A minibinder for a GreA/GreB C-terminal domain protein

A leucine at the start of a short helix offered a hydrophobic foothold in a site otherwise rich in arginine. It belonged to the target, a transcription elongation factor GreA/GreB C-terminal domain-containing protein from Actinomycetes.

Target sequence: MRAEGDQEDWTRHRREVFEAKEQALQAAREAEHEKATAMIREAVARYQAAGIAPVALRARPYRGNGTIRTSLTGWYLKQDRSLAVDDQGRYYVMRVDGSLVARLRGATPEPGMAPLIVGRGARDGDTFRLEELLEMRLQDPVTA

Starting minibinder, 67 residues: QEMTLEELRRELREGRAAMREMQRLIRRVASQGGAASRRELRELLERFREFLEAFREAEEEYRRRSQ

This is the structural model for those sequences.
Amino acid sequence: MRAEGDQEDWTRHRREVFEAKEQALQAAREAEHEKATAMIREAVARYQAAGIAPVALRARPYRGNGTIRTSLTGWYLKQDRSLAVDDQGRYYVMRVDGSLVARLRGATPEPGMAPLIVGRGARDGDTFRLEELLEMRLQDPVTA
Amino acid sequence: QEMTLEELRRELREGRAAMREMQRLIRRVASQGGAASRRELRELLERFREFLEAFREAEEEYRRRSQ
Repeated sequence: MRAEGDQEDWTRHRREVFEAKEQALQAAREAEHEKATAMIREAVARYQAAGIAPVALRARPYRGNGTIRTSLTGWYLKQDRSLAVDDQGRYYVMRVDGSLVARLRGATPEPGMAPLIVGRGARDGDTFRLEELLEMRLQDPVTA
Repeated sequence: QEMTLEELRRELREGRAAMREMQRLIRRVASQGGAASRRELRELLERFREFLEAFREAEEEYRRRSQ
């Protein structure tokens, strides 16, 4: 009797700890995304006030050369045009599946979770704070 | 991400169908007049040229991998 109750209590405890950790990780990702989105919206407002017009955004396929038209209009964050934002504060990695049909009709990436540190895990010198990138584009916009 | 031969074959098949649709559209727009139609035609031809380059590369890859 007591041995069975202890086993069930232990199993319930492990499940509760796992669920709590999962909830905490989710909340941290959401908070980071919310904060980054607010930074993007503020930066975009500054771009518009400075007369920096949005451009038609093109994405790169995962395989092959060239670029693919998207339905997005916005601002590139990096000179290599790998990242962009739109006027609603959405964040995009400018990568799409480059099917032959997509090269003819276009393809649009989904907005992603906006990070506060861009390029985390990349080589040295390729990591930026989002705030720094946004400020750099105010001073030096990337053209189409 | 490496595409399988079967996926590549499907891509070429779908690409050929889309090519025929685009060719019909280009002919239709080319038969129209006016500045708006000429602008549209230039855009379509640019898209078609980019597509053809990719299509030819896919055809060559398919031949190479299937021999």

All structures were predicted, and every effect on binding was computed from them rather than measured.

On the binder's first helix, E11 lay against target S99 and hydrogen-bonded to the backbone of target L100, E21 paired with target R105, and M22 met target L104. On the second, F51 covered target L100 and L104, F55 also met L100, and E50 paired with target R58. Each trial mutated the parent, meaning the best design so far.

1. The first trial combined R42A and A58Y. Predicted outcome: a gain of affinity. Binder A58 had only grazed target L100, whereas the tyrosine packed against it, plausibly burying more of the leucine. Position 42 had no lasting contact in either form, and a salt bridge appeared between binder E7 and target R63. Neither mutation was tested alone, and both were carried forward.

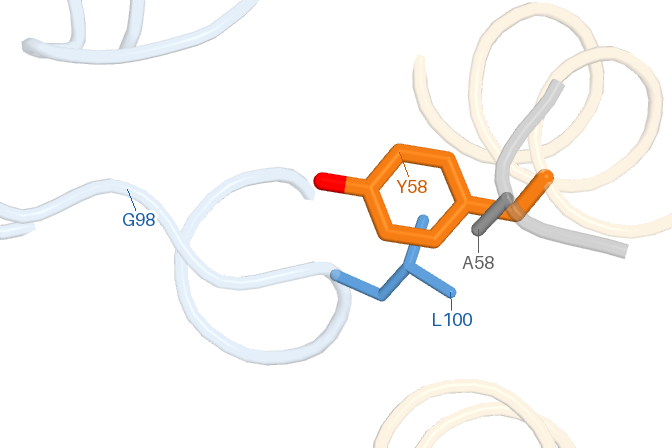
A58Y beside target G98 and L100, with the old side chain in gray, the new one in orange and target residues in blue. Only one of the repeated predictions is pictured each time, with dashes for its possible hydrogen bonds; the text follows the consensus of the predictions, so the two can differ.

2. The E14A variant was predicted to bind about as well as the parent. Glutamate and alanine each just brushed target V101, suggesting that the carboxylate contributed little there. The parent was kept.

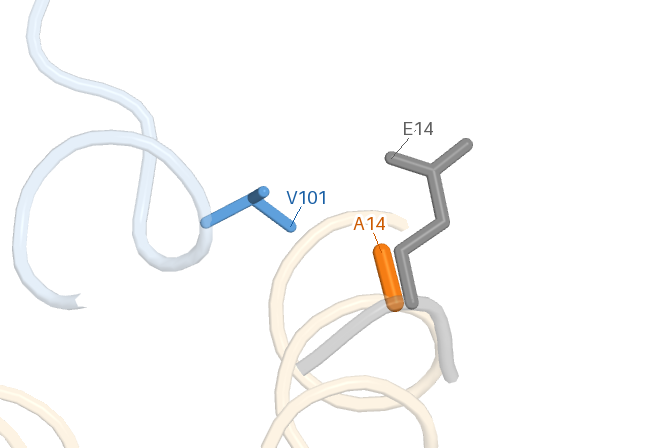
E14A beside target V101.

3. As for A18L, F48R and E50K, modelled binding ended up far worse, and the variant was dropped. In the parent, A18 had lightly touched target V101 and L104, F48 had grazed L104, and E50 had paired with target R58. The variant could not be placed reliably. Crowding at 18, a charge beside a leucine and repulsion from the arginine were all possible causes.

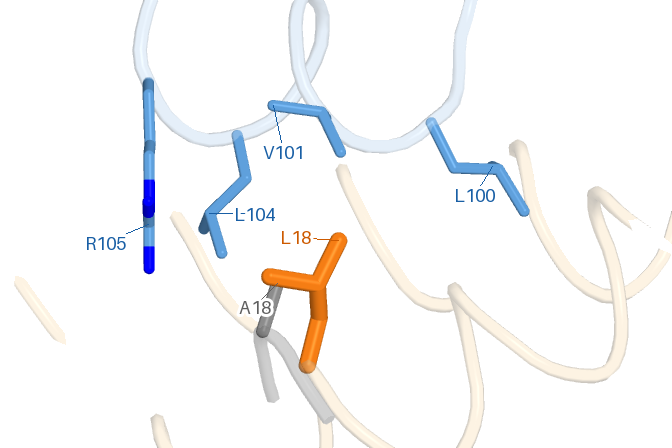
A18L among target L100, V101, L104 and R105.

4. Next came A54P. Predicted outcome: a gain of affinity. The alanine had scarcely reached target L100 and R103, while the proline rested against R103. Proline often strains a helix, but here its compact ring may have suited the arginine's aliphatic stem. The mutation was carried forward, although the salt bridge from binder E7 to target R63 disappeared.

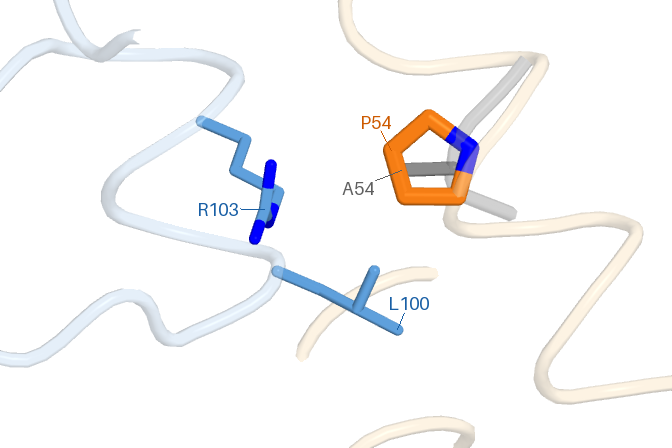
A54P beside target L100 and R103.

5. The E11T, E50Q and F51S variant was expected to bind far less avidly than the parent, which stayed. No trustworthy pose emerged. Threonine may have been too short to reach the backbone of target L100, glutamine lacked the charge that had paired with target R58, and serine offered no ring to cover target L100 and L104. These effects could not be separated.

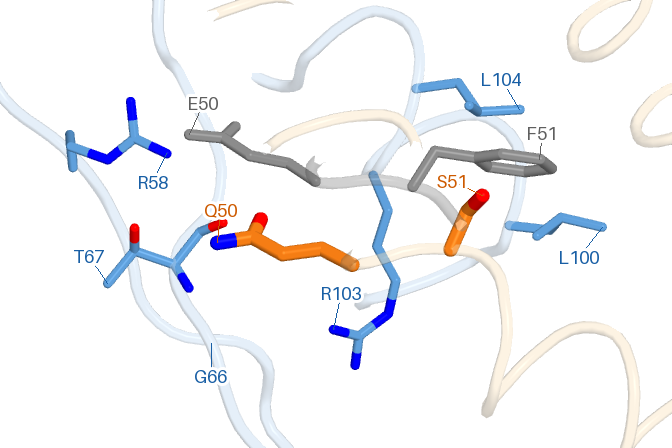
F51S and E50Q with target R58, L100, R103 and L104.

6. With E2P and E21A, modelled binding ended up about where it had been. The binder gave up a glancing contact between E2 and target R63, along with E21's salt bridge to target R105. That bridge seemed dispensable, perhaps because water competes well for surface charges. Neither mutation was kept.

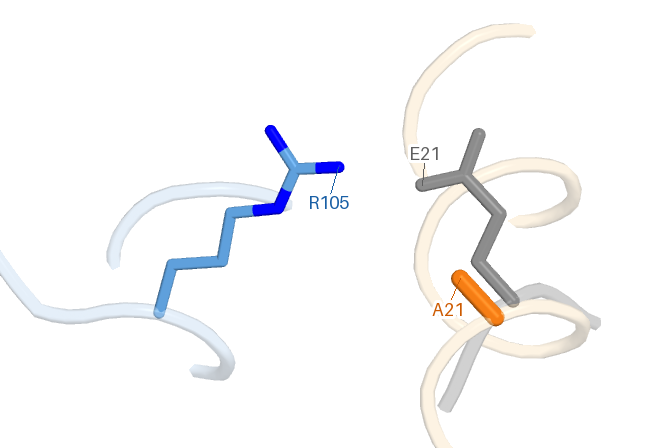
E21A beside target R105.

7. This trial paired R24A with P54D. Predicted outcome: a loss of affinity. The aspartate still lay against target R103 and added a salt bridge to it, while position 24 had no stable contact before or after. The contacts did not explain the loss; the cost of stripping water from aspartate was one possibility. The parent kept R24 and P54.

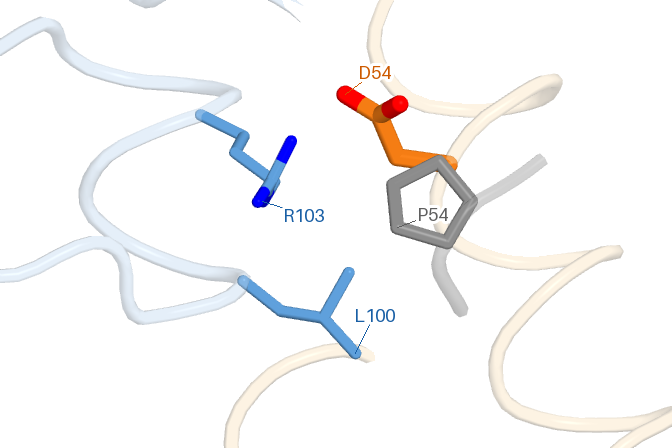
P54D beside target L100 and R103.

8. The S31A variant was predicted to bind about as avidly as the parent. Neither side chain engaged the target from this spot on the first helix, so removing the hydroxyl apparently mattered little. The serine stayed.

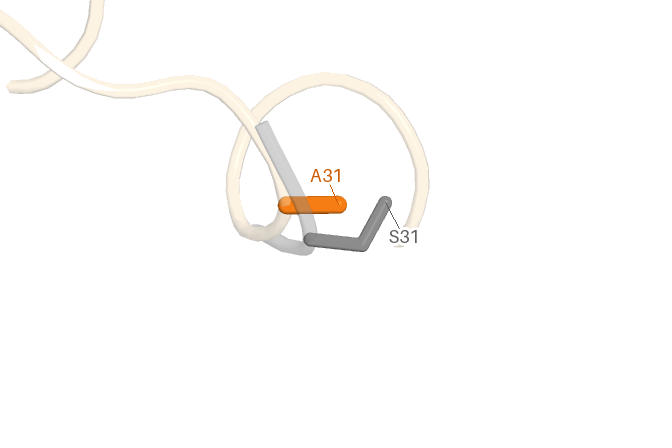
S31A, with no target residue near enough to draw.

9. As for E14R and A18N, computed binding ended up far worse, and both were discarded. Position 14 still only brushed target V101. Where A18 had lightly touched target V101, L104 and R105, asparagine pressed against V101 and hydrogen-bonded to R105. These added contacts did not account for the loss. A polar amide may have fitted poorly against valine, or the new arginine may have been unwelcome near a positive site.

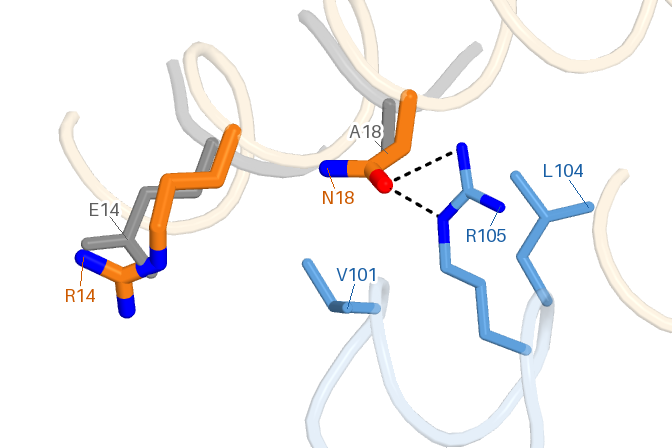
A18N and E14R with target V101, L104 and R105.

10. Q1S and R47Q were tried together. Predicted outcome: essentially no change in affinity. Position 1 lost its backbone hydrogen bond to target R63. Glutamine at 47 still lay against target R69 but removed a close pairing of positive charges. The effects may have been small or may have cancelled, and the parent stood.

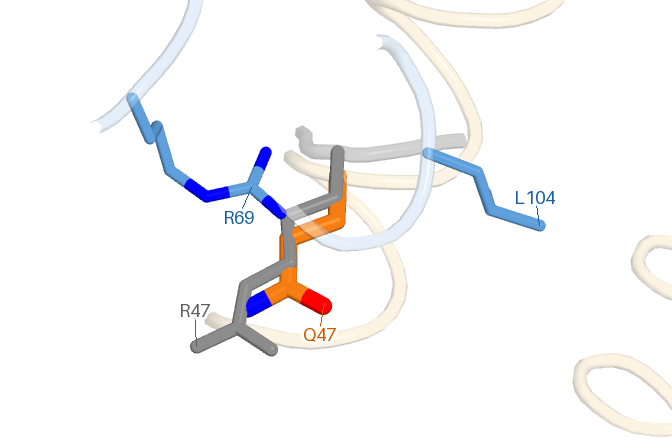
R47Q beside target R69 and L104.

11. The E21A, M22V and F48L variant was expected to bind about as well as the parent, and was not adopted. The salt bridge to target R105 again vanished without evident cost. Valine preserved methionine's packing against target L104, and leucine grazed that residue as phenylalanine had, suggesting that both positions tolerated smaller hydrophobic groups.

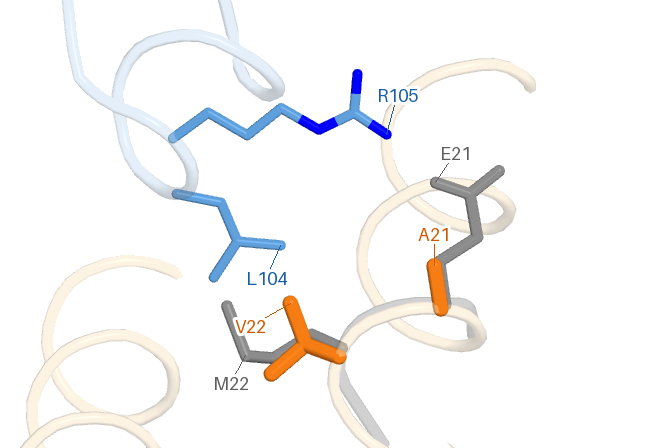
M22V and E21A with target L104 and R105.

12. With E11K, F55Y and Y58F, modelled binding ended up far worse, and the parent was retained. E11 had engaged target S99 and the L100 backbone, and both rings had rested on that leucine. The variant had no dependable pose. Lysine could not accept a hydrogen bond as glutamate could, which offered one explanation, but adding a hydroxyl at 55 or removing one at 58 might also have mattered.

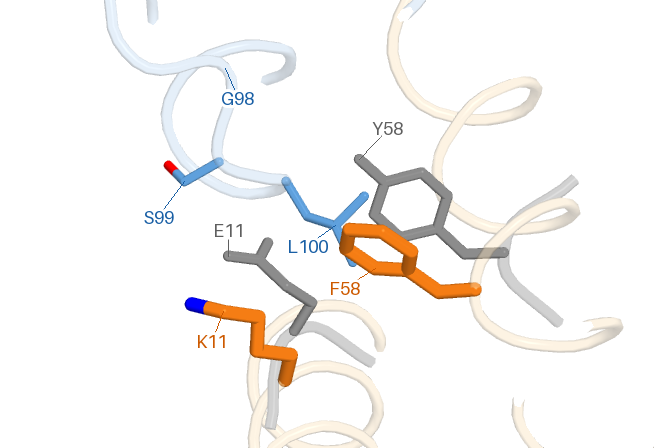
E11K and Y58F with target G98, S99 and L100.

13. This trial combined L25E, F48L and Y58W. Predicted outcome: a gain of affinity. L25 had made no lasting contact, but glutamate formed a salt bridge with target R105. Tryptophan kept the packing against target L100 with a broader ring, and position 48 still only skimmed target L104. The new charge pair and larger ring were both plausible contributors, though neither was isolated. All three mutations were carried forward.

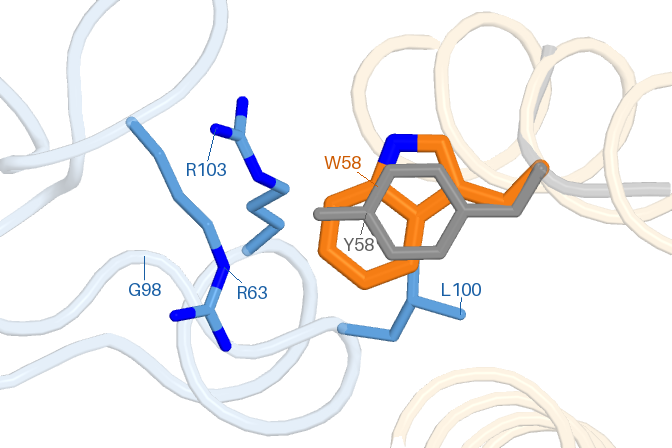
Y58W among target R63, G98, L100 and R103.

14. The E2P variant was predicted to bind about as well as the parent. Neither residue held a contact with the target, consistent with a minor role for this position in the N-terminal loop. The glutamate stayed.

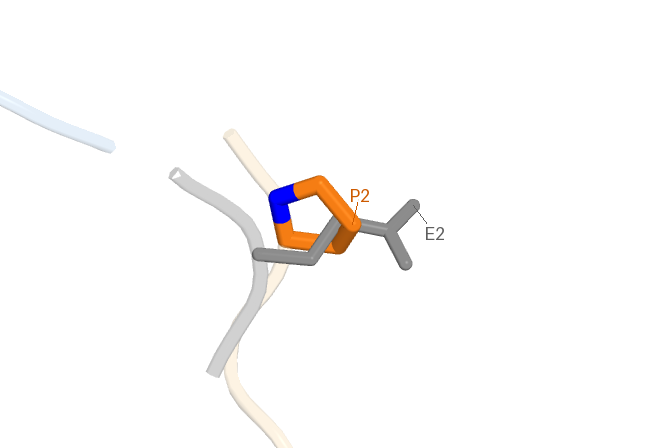
E2P, with no target residue within drawing range.

15. As for Q1S and L45Q, computed binding ended up much as before. Q1 had no persistent contact in this parent, and serine only brushed target R63. Position 45 engaged nothing on the target in either form, so the interface seemed little altered. Neither mutation was kept.

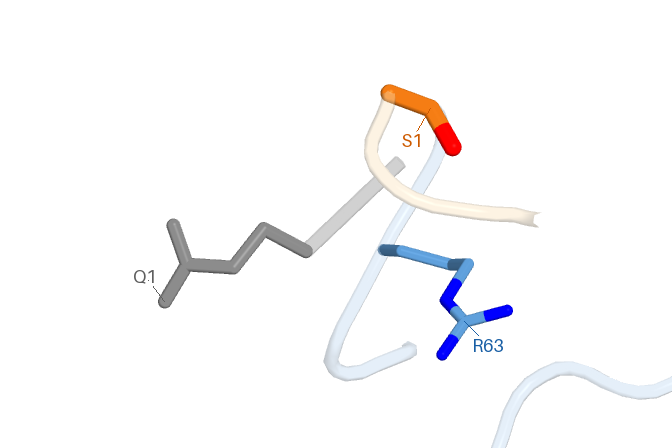
Q1S near target R63, with the old binder laid onto the new pose.

16. F55A was tried with W58Q. Predicted outcome: a loss of affinity. Both positions still contacted target L100, but a methyl group and a polar amide presumably shielded the leucine less well than two aromatic side chains. The parent kept both aromatics.

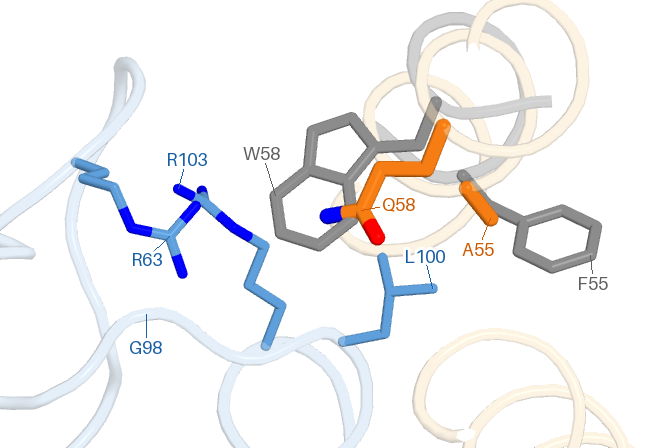
W58Q and F55A with target R63, G98, L100 and R103.

17. The R47F, E50M and F51Q variant was expected to bind far less avidly than the parent, and was set aside. R47 had lain against target R69, E50 had bridged target R58 and R69, and F51 had covered target L100 and L104. With no reliable pose, the cause remained an inference: methionine removed the pairing charge, glutamine put a polar group against two leucines, and the new ring at 47 may not have fitted.

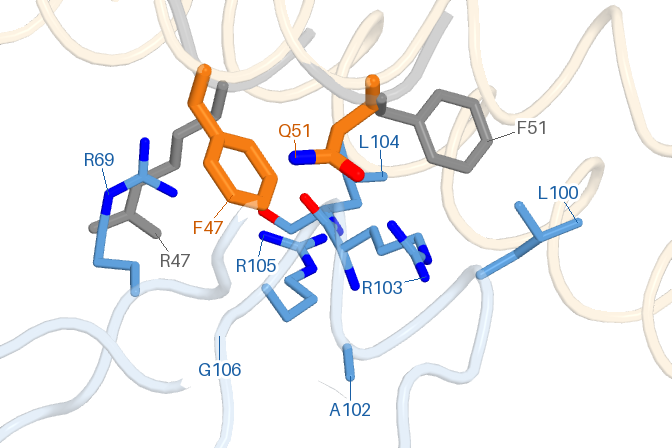
R47F and F51Q near target R69, L100, R103 and L104, with the variant laid onto the parent's pose.

The best design came from trial 13. It carried L25E, R42A, F48L, A54P and A58W relative to the start, and was predicted to bind far better, with a confidently modelled interface.

Final sequence: QEMTLEELRRELREGRAAMREMQREIRRVASQGGAASRRELAELLERLREFLEPFREWEEEYRRRSQ

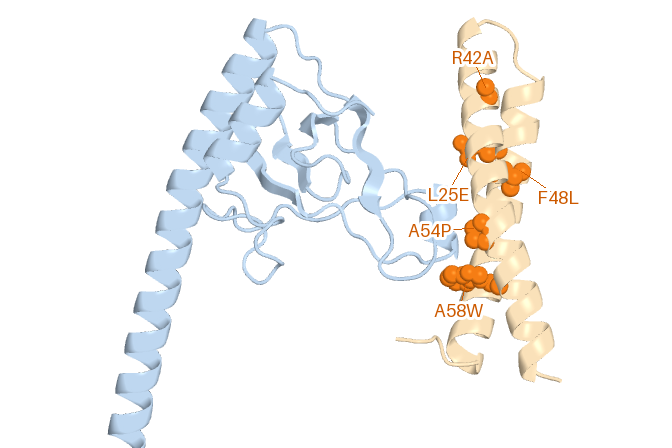
The final complex, with the target in pale blue, the binder in pale orange and side chains that differ from the start as orange spheres.

The predictions favored hydrophobic cover for target L100 and L104, supplied by aromatic side chains at binder positions 51, 55 and 58 and by methionine or valine at 22. Proline at 54, against target R103, was the only gain traced to a single mutation. Around this core they favored binder glutamates: E11 at the backbone of target L100, E50 with target R58 and R69, and E25 at target R105. E21 had appeared dispensable.

The predictions argued against trading the aromatics for small or polar residues, replacing E11 or E50, or enlarging A18, although each warning came from combined mutations. An extra salt bridge or hydrogen bond was no guarantee of better predicted binding, as the variants with D54 and N18 showed.